Biochemist: The target is the flagellar secretion chaperone FliS from a Geminicoccaceae bacterium: MYPTMQNQYRAAQAYQTAAETVTAAQAIVMLYDGAIRRVSEARRAIGEKRIEDRYHSISRAYAIVNGLQCHLDFDAGGEVARLLDRYYTYILHRLTEVNIQNDAGICDEILERLREMRSSWARIADDSDTRTAQDATAQMPAALTA

The starting design is an 84-residue minibinder: MVDELRELYKEALKAAGGNKKDVNKIRDVFEGIAYLIELKESGSPRLKKYLKSFKKFLKKAFDGSKFSPYFRKAYKIFEKYEKE

A model of the two together, with the target as the first chain:
Amino acid sequence: MYPTMQNQYRAAQAYQTAAETVTAAQAIVMLYDGAIRRVSEARRAIGEKRIEDRYHSISRAYAIVNGLQCHLDFDAGGEVARLLDRYYTYILHRLTEVNIQNDAGICDEILERLREMRSSWARIADDSDTRTAQDATAQMPAALTA
Amino acid sequence: MVDELRELYKEALKAAGGNKKDVNKIRDVFEGIAYLIELKESGSPRLKKYLKSFKKFLKKAFDGSKFSPYFRKAYKIFEKYEKE
């Protein structure tokens, strides 16, 4: 088992995922997509000077990210859960700053960070499926066979 | 004005020391005041209704809160816009 696989396993454990971690990781990806959509809506609302729509979209994004933070299991997730907690605290703070400053640039920063983390969760979901298939077709890394 | 509200918000967050319930309360107050200012500046007909609801919320936020000095200062920033 590679160190990267163990880190991905610990990330999944941050949400007390059951033996079917693929389903749990996919649900987390869907939540990230929801948050990304709401921040994208807020960015558009800022550009179109739609203040109420910005406020509503940020409130929805905040609820999603707050829910992700509140469901962290620090016993199961350990240090990775603590890192995610700090990450969500930062995102929640920047979401508030969008409304205080009415600043699309802050939306762009949040979107970049959410998309990067979403990619990490998506890889965890894919690696869980691949790991099951890999038990039947295990391969050595190319660098080790050269 | 936005800079003044934002700096006060940052001061209040520092005083919260990472307590999540305190942070959420501070956020609700400061976002609400920023929104009031925006509704006033845009001439929105929603200002009156929102201000009424926000005052009820703010009474609860003042009740026993160690952050009341920050909340009072934030509301005074909005009052400058209300009179203009």
């Amino acid at each position: 088992m590679y160190p990267t696989m163990q880190n991905q396993y610990r990330a999944a454990q941050a949400y007390q995922t059951a033996a079917e971690t693929v389903t749990a990781a996919q649900a987390i990806v869907m939540l990230y997509d929801g948050a990304i959509r709401r921040v994208s809506e807020a960015r558009r609302a800022i550009g179109e000077k739609r203040i109420e729509d910005r406020y509503h979209s940020i409130s929805r994004a905040y609820a999603i990210v707050n829910g992700l933070q509140c469901h962290l299991d620090f016993d199961a997730g350990g240090e990775v859960a603590r890192l995610l907690d700090r990450y969500y605290t930062y995102i929640l703070h920047r979401l508030t700053e969008v409304n205080i400053q009415n600043d699309a640039g802050i939306c762009d920063e949040i979107l970049e960070r959410l998309r990067e983390m979403r990619s990490s969760w998506a890889r965890i979901a894919d690696d869980s499926d691949t790991r099951t298939a890999q038990d039947a077709t295990a391969q050595m890394p190319a660098a080790l066979t050269a | 004005m936005v800079d003044e509200l934002r700096e006060l918000y940052k001061e209040a967050l520092k005083a919260a020391g990472g307590n999540k319930k305190d942070v959420n309360k501070i956020r609700d107050v400061f976002e609400g005041i920023a929104y009031l200012i925006e509704l006033k500046e845009s001439g929105s007909p929603r200002l009156k209704k929102y201000l009424k609801s926000f005052k009820k919320f703010l009474k609860k936020a003042f009740d026993g809160s160690k952050f009341s000095p920050y909340f009072r200062k934030a509301y005074k920033i909005f009052e400058k816009y209300e009179k203009e």

Structural biologist: Every structure and every effect on binding here is computed rather than measured.

Biochemist: The first round changes binder glutamate 38 to arginine. Glu38, in helix 2, rests against target Ile51 and forms a salt bridge with Arg54. Upgrade or downgrade?

Structural biologist: A predicted downgrade, so the starting design stays. No reliable pose emerges, plausibly because a positive charge now faces the target's Arg54.

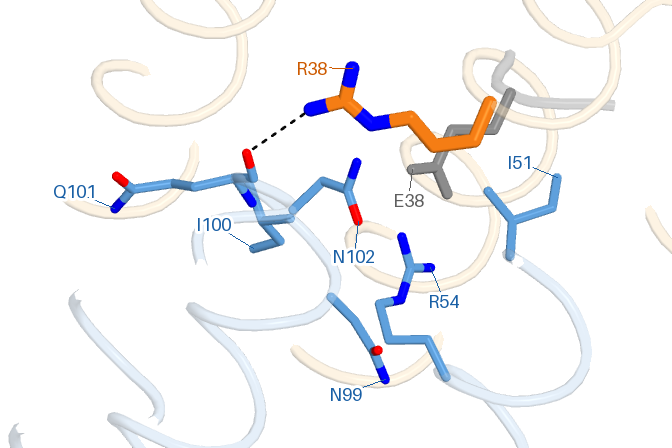
Glutamate 38 to arginine, with the old side chain gray, the new one orange, and target Ile51, Arg54 and Asn99 through Asn102 blue. Here and below, any dashes link polar atoms that lie close in one sampled model; some don't hold up in repeat predictions, and the text doesn't count them.

Biochemist: Binder Phe30, in helix 2, only grazes target Ile100. With phenylalanine 30 to tryptophan, does the binder become less sticky?

Structural biologist: Yes, it is predicted to be far less sticky, and Phe30 stays. The binder's placement becomes uncertain. That faint contact hardly explains it, though the larger ring may not fit.

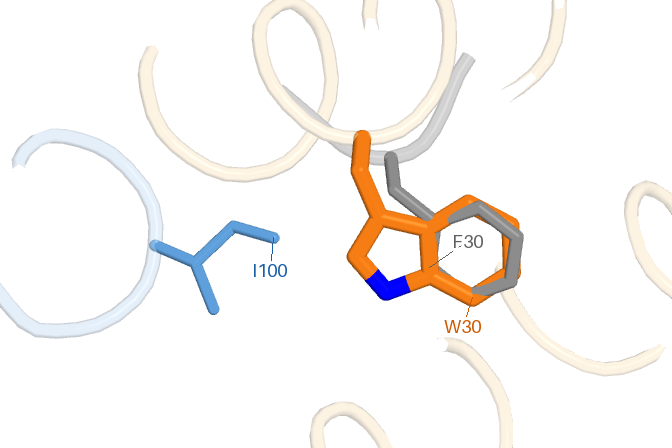
Phenylalanine 30 to tryptophan, overlaid on the earlier pose beside target Ile100.

Biochemist: Binder Arg46, in helix 3, lies against target Glu52 in a salt bridge. How does arginine 46 to asparagine rank against the running best?

Structural biologist: Above it in predicted binding, so it is carried forward. Asn46 hydrogen-bonds to Glu52, binder Leu39 and Ser44 also reach that glutamate, and binder Glu31 meets target Tyr55. Helix 1 loses some packing, but its Arg6 escapes the like charge of target Arg94. The shorter side chain may let the binder settle differently.

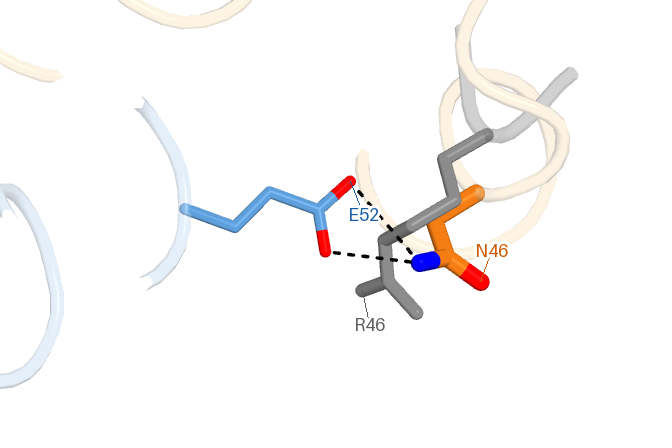
Arginine 46 to asparagine, beside target Glu52.

Biochemist: Binder Tyr35, in helix 2, leans on target Glu52 and Tyr55. Does tyrosine 35 to leucine push affinity up or down?

Structural biologist: Far down in the prediction, so it is dropped. There is no dependable pose, which suggests that the ring's packing matters in this particular sequence.

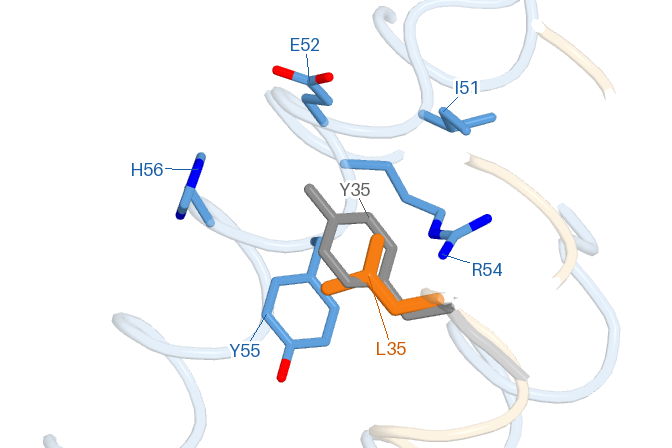
Tyrosine 35 to leucine, overlaid on the earlier pose near target Ile51, Glu52 and Tyr55.

Biochemist: What about arginine 6 to isoleucine with tyrosine 35 to isoleucine? Binder Arg6 touches target Gln101, while Tyr35 still meets Glu52 and Tyr55. Worth it?

Structural biologist: Probably not; binding is predicted to fall sharply, and neither is kept. The binder cannot be placed with confidence. Losing the tyrosine may contribute, but the two effects cannot be separated.

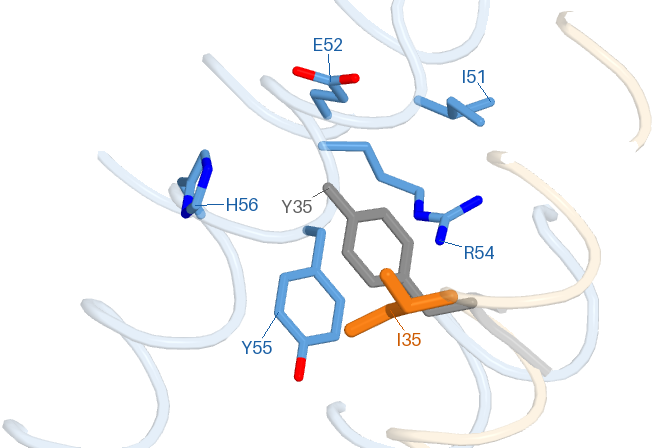
Tyrosine 35 to isoleucine, overlaid on the earlier pose near target Ile51, Glu52 and Tyr55.

Biochemist: Binder Val2, in helix 1, has no persistent target contact in the running best. Would you expect valine 2 to isoleucine to destabilise the complex?

Structural biologist: No, it is predicted to stabilise it, making a new running best. Ile2 has no persistent contact either, although binder Glu38 regains its packing against target Ile51. The contacts offer no clear explanation.

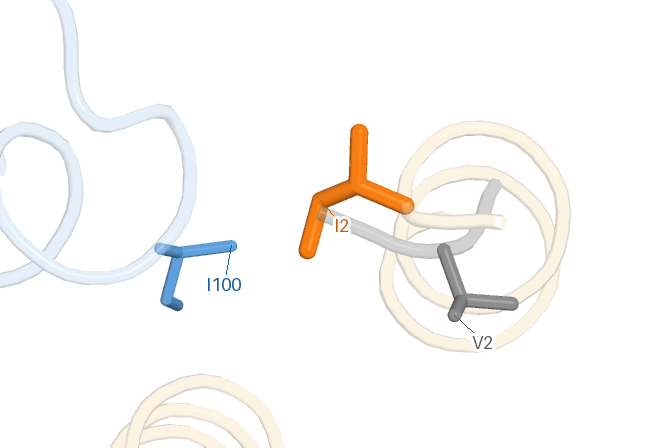
Valine 2 to isoleucine, near target Ile100.

Biochemist: This round pairs glutamate 31 to serine with tyrosine 35 to leucine. Binder Glu31 touches target Tyr55 and Thr96 and hydrogen-bonds to Asn99; Tyr35 covers target Ile51, Glu52 and Tyr55. Upgrade or downgrade?

Structural biologist: A predicted upgrade, and both are kept. Ser31 retains the Asn99 hydrogen bond, and Leu35 sits against Ile51 and Tyr55. Binder Arg6 gains a salt bridge to target Glu97 and binder Tyr9 a hydrogen bond to target His93, while Arg6 and Ser44 lose their hydrogen bonds to target Gln101 and Glu52. Leu35 alone fares badly in the earlier background, so its effect seems to depend on context, perhaps on a small, neutral neighbour one helical turn away.

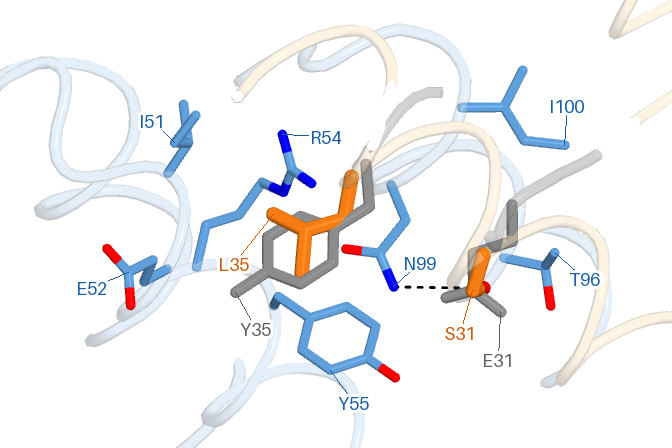
Glutamate 31 to serine and tyrosine 35 to leucine, with target Ile51, Tyr55, Thr96 and Asn99.

Biochemist: Binder Arg6 now touches target Glu97, Ile100 and Gln101 and lies near Arg94, while binder Val23 has no lasting contact. Where does arginine 6 to histidine with valine 23 to leucine rank?

Structural biologist: Above the running best in predicted binding, so both go forward. His6 keeps that packing and hydrogen-bonds to Glu97 and Gln101. Leu23 brushes target Thr89, and binder Arg27 leaves target His93. Relieving repulsion from Arg94 may outweigh the lost salt bridge, but neither mutation is isolated.

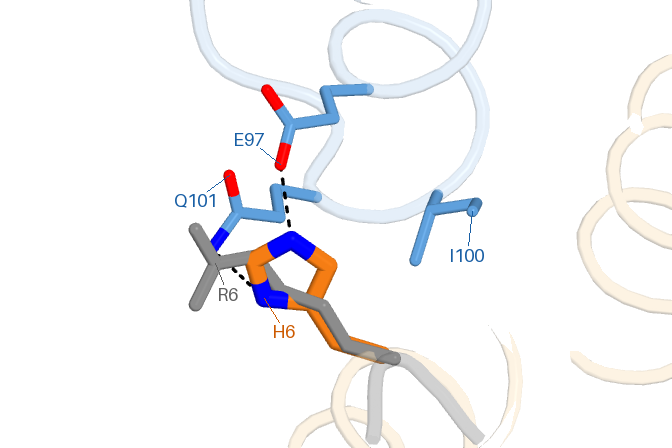
Arginine 6 to histidine, with target Glu97, Ile100 and Gln101.

Biochemist: Binder Leu13, in helix 1, rests on target His93. Does leucine 13 to alanine move affinity up or down?

Structural biologist: Down, as modelled, so Leu13 stays. Ala13 has no stable target contact, and binder His6 loses its hydrogen bond to target Gln101. A methyl group may be too small to support the local packing.

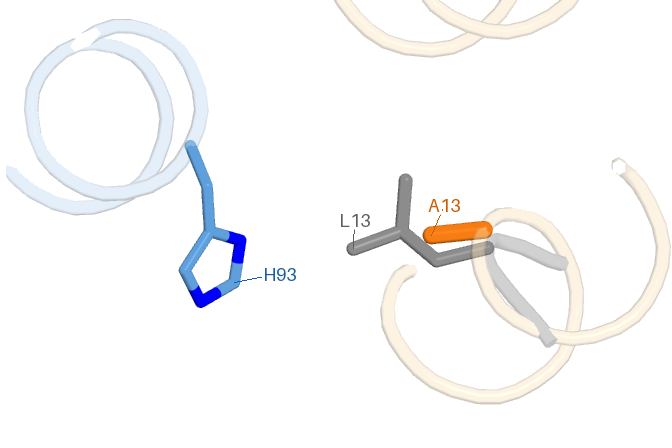
Leucine 13 to alanine, near target His93.

Biochemist: Consider leucine 13 to isoleucine with phenylalanine 54 to histidine. Leu13 meets target His93, and Phe54, in helix 3, meets target Tyr55. Worth it?

Structural biologist: Not for binding; little change is expected, and neither is kept. His54 hydrogen-bonds to Tyr55, Ile13 loses His93, and binder Leu39 loses target Ile51. The changes may offset each other, or hydrophobic bulk at 13 may matter more than touching His93.

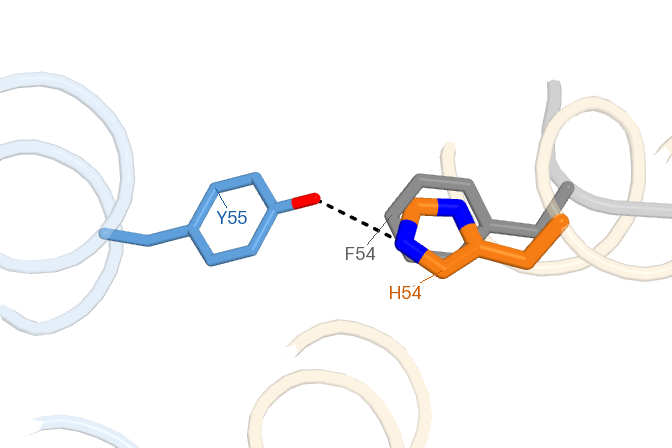
Phenylalanine 54 to histidine, beside target Tyr55.

Biochemist: Binder Arg27, in helix 2, hydrogen-bonds to target Tyr62 and lies along Leu92 and Thr96; binder Leu35 touches target Ile51 and Tyr55. Would arginine 27 to glutamine with leucine 35 to isoleucine destabilise the complex?

Structural biologist: Yes, severely in the prediction, so both are dropped. No trustworthy pose results. Glutamine has less reach and beta-branched isoleucine suits a helix less well, so either could be responsible.

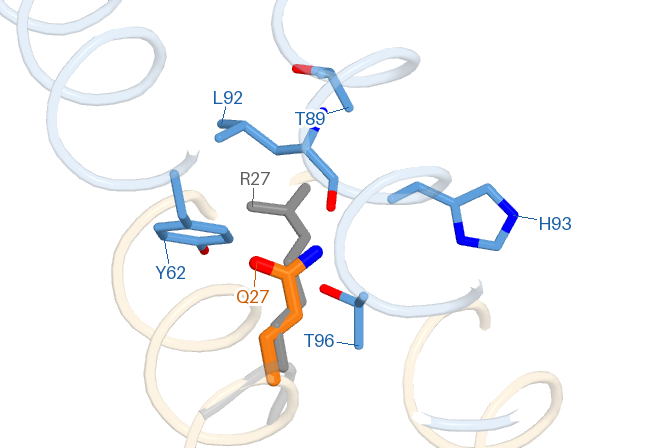
Arginine 27 to glutamine, overlaid on the earlier pose near target Tyr62, Leu92 and Thr96.

Biochemist: Binder Glu38 still touches target Ile51 and pairs with Arg54. Is glutamate 38 to leucine an upgrade or a downgrade?

Structural biologist: A computed downgrade, so Glu38 stays. The binder adopts a different pose, with Leu38 against target Leu31, Gly67, Leu68 and His71, and a backbone hydrogen bond to His71. Both replacements at 38 remove the negative charge, suggesting that the salt bridge helps locate the binder.

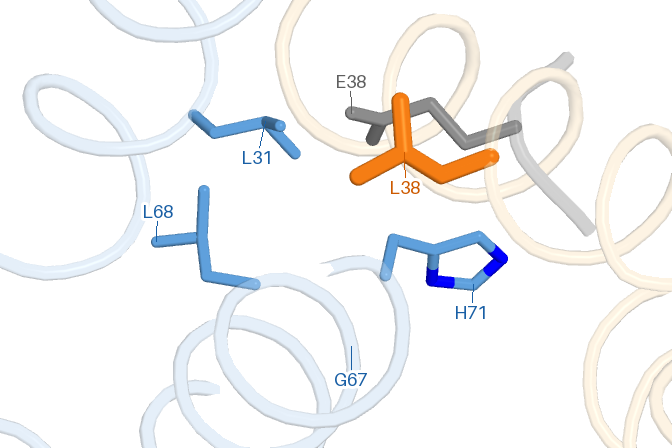
Glutamate 38 to leucine, with the old binder overlaid on the new pose near target Leu31, Gly67, Leu68 and His71.

Biochemist: Binder Ser42, in helix 2, makes no regular target contact. Does serine 42 to alanine make the binder less sticky?

Structural biologist: No, it is predicted to be about equally sticky, and the running best stands. Ala42 just skims target Ile51, probably too lightly to matter.

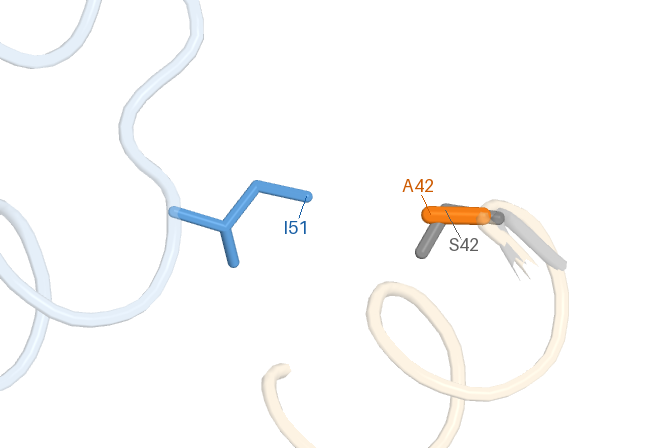
Serine 42 to alanine, near target Ile51.

Biochemist: Binder Phe54 lies against target Tyr55. How does phenylalanine 54 to leucine rank?

Structural biologist: Roughly level with the running best in predicted binding, so Phe54 stays. Leu54 has no lasting target contact, and binder Leu39 loses target Ile51. The ring contact appears dispensable.

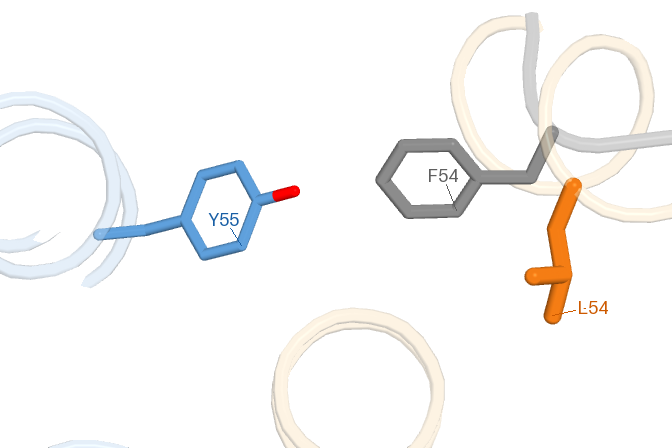
Phenylalanine 54 to leucine, near target Tyr55.

Biochemist: Binder Leu23, in helix 2, only brushes target Thr89. Does leucine 23 to threonine send affinity up or down?

Structural biologist: Steeply down in the prediction, and Leu23 remains. Thr23 holds no contact and the pose shifts: binder His6 loses its hydrogen bond to target Gln101, and binder Asn24 and Leu39 lose packing against target Tyr62 and Ile51. Since the similarly shaped valine serves in earlier designs, threonine's polarity may be disturbing the binder's own packing.

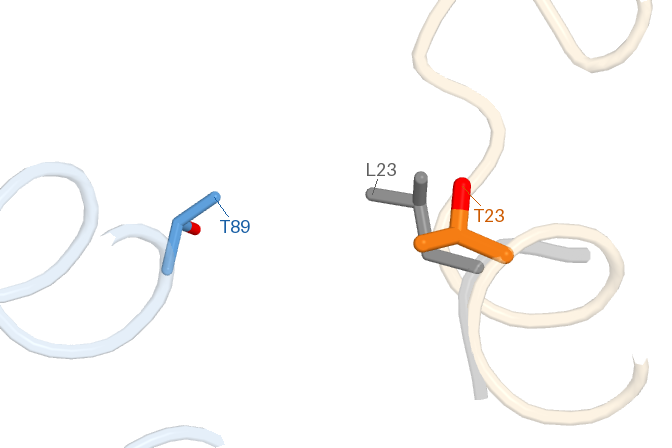
Leucine 23 to threonine, near target Thr89.

Biochemist: Back to binder Leu13, which sits on target His93. Is leucine 13 to glycine worth it?

Structural biologist: Probably not; a large fall in binding is predicted, so it is dropped. Gly13 loses His93, but so do alanine and isoleucine. The steeper fall may reflect the complete loss of side-chain packing, plus glycine's tendency to loosen helices.

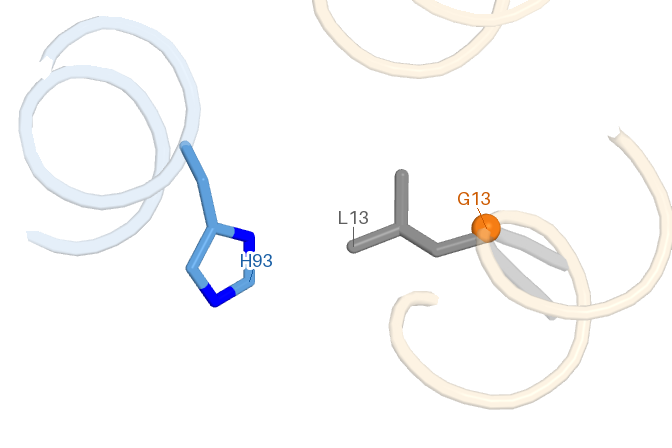
Leucine 13 to glycine, near target His93.

Biochemist: Binder Lys49, in helix 3, scarcely reaches target Glu52. Would lysine 49 to valine destabilise the complex?

Structural biologist: No, predicted stability is about the same, and Lys49 stays. Val49 makes no consistent contact, so the lysine's glancing one probably contributes little.

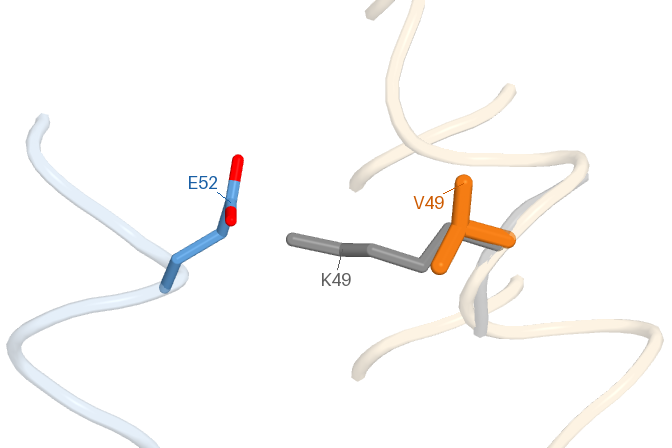
Lysine 49 to valine, near target Glu52.

Biochemist: Binder Tyr50, in helix 3, nestles against target Glu52 and His56 and hydrogen-bonds to both. Is tyrosine 50 to leucine an upgrade or a downgrade?

Structural biologist: A large predicted downgrade, so Tyr50 stays. The binder has no convincing placement, probably because leucine supplies neither the broad ring nor the hydrogen-bonding hydroxyl.

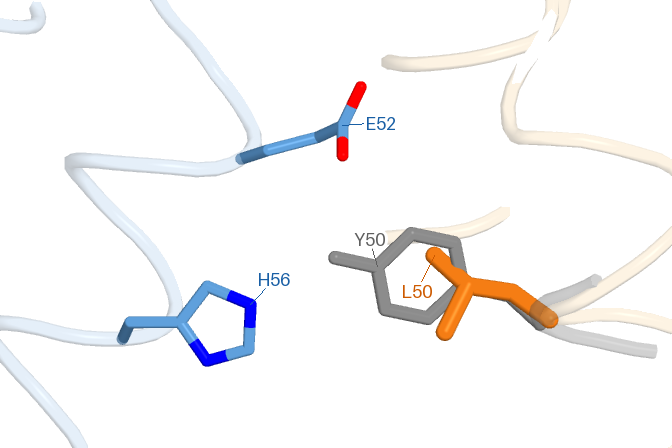
Tyrosine 50 to leucine, overlaid on the earlier pose near target Glu52 and His56.

Biochemist: Which design is best overall?

Structural biologist: The one carrying Ile2, His6, Leu23, Ser31, Leu35 and Asn46. It ranks far above the start in predicted binding, with a confidently modelled interface: MIDELHELYKEALKAAGGNKKDLNKIRDVFSGIALLIELKESGSPNLKKYLKSFKKFLKKAFDGSKFSPYFRKAYKIFEKYEKE

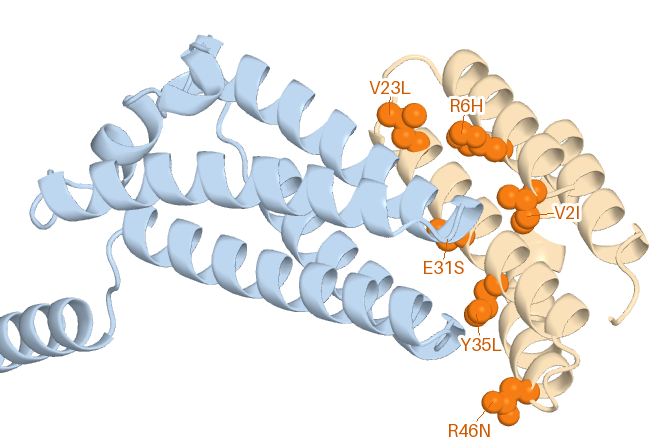
The whole final complex, with the target pale blue, the binder pale orange, and side chains that differ from the start as orange spheres.

Biochemist: What does this target want from a binder?

Structural biologist: Around target Glu52, Arg54 and His56, the predictions favor matched polar partners: an acid at binder position 38, asparagine at 46 and tyrosine at 50. Beside them, binder Leu35 and Leu39 cover target Ile51, with Leu35 favored only in designs that also have the small Ser31 bonding to target Asn99.

On helix 1, they favor His6, introduced alongside Leu23, against target Glu97 and Gln101, and hydrophobic bulk at 13. Binder Ile2 and Tyr9 touch target Ile100 in the final model. Binder Asn24 and Arg27 hydrogen-bond to target Tyr62, and binder Lys20 pairs with target Asp85, though none of those three is varied alone.

Binder positions 42, 49 and 54 appear tolerant of the mutations tried. The predictions argue against losing the acid at 38 or the tyrosine at 50, enlarging Phe30 to tryptophan, shrinking Leu13, or putting polar threonine at 23.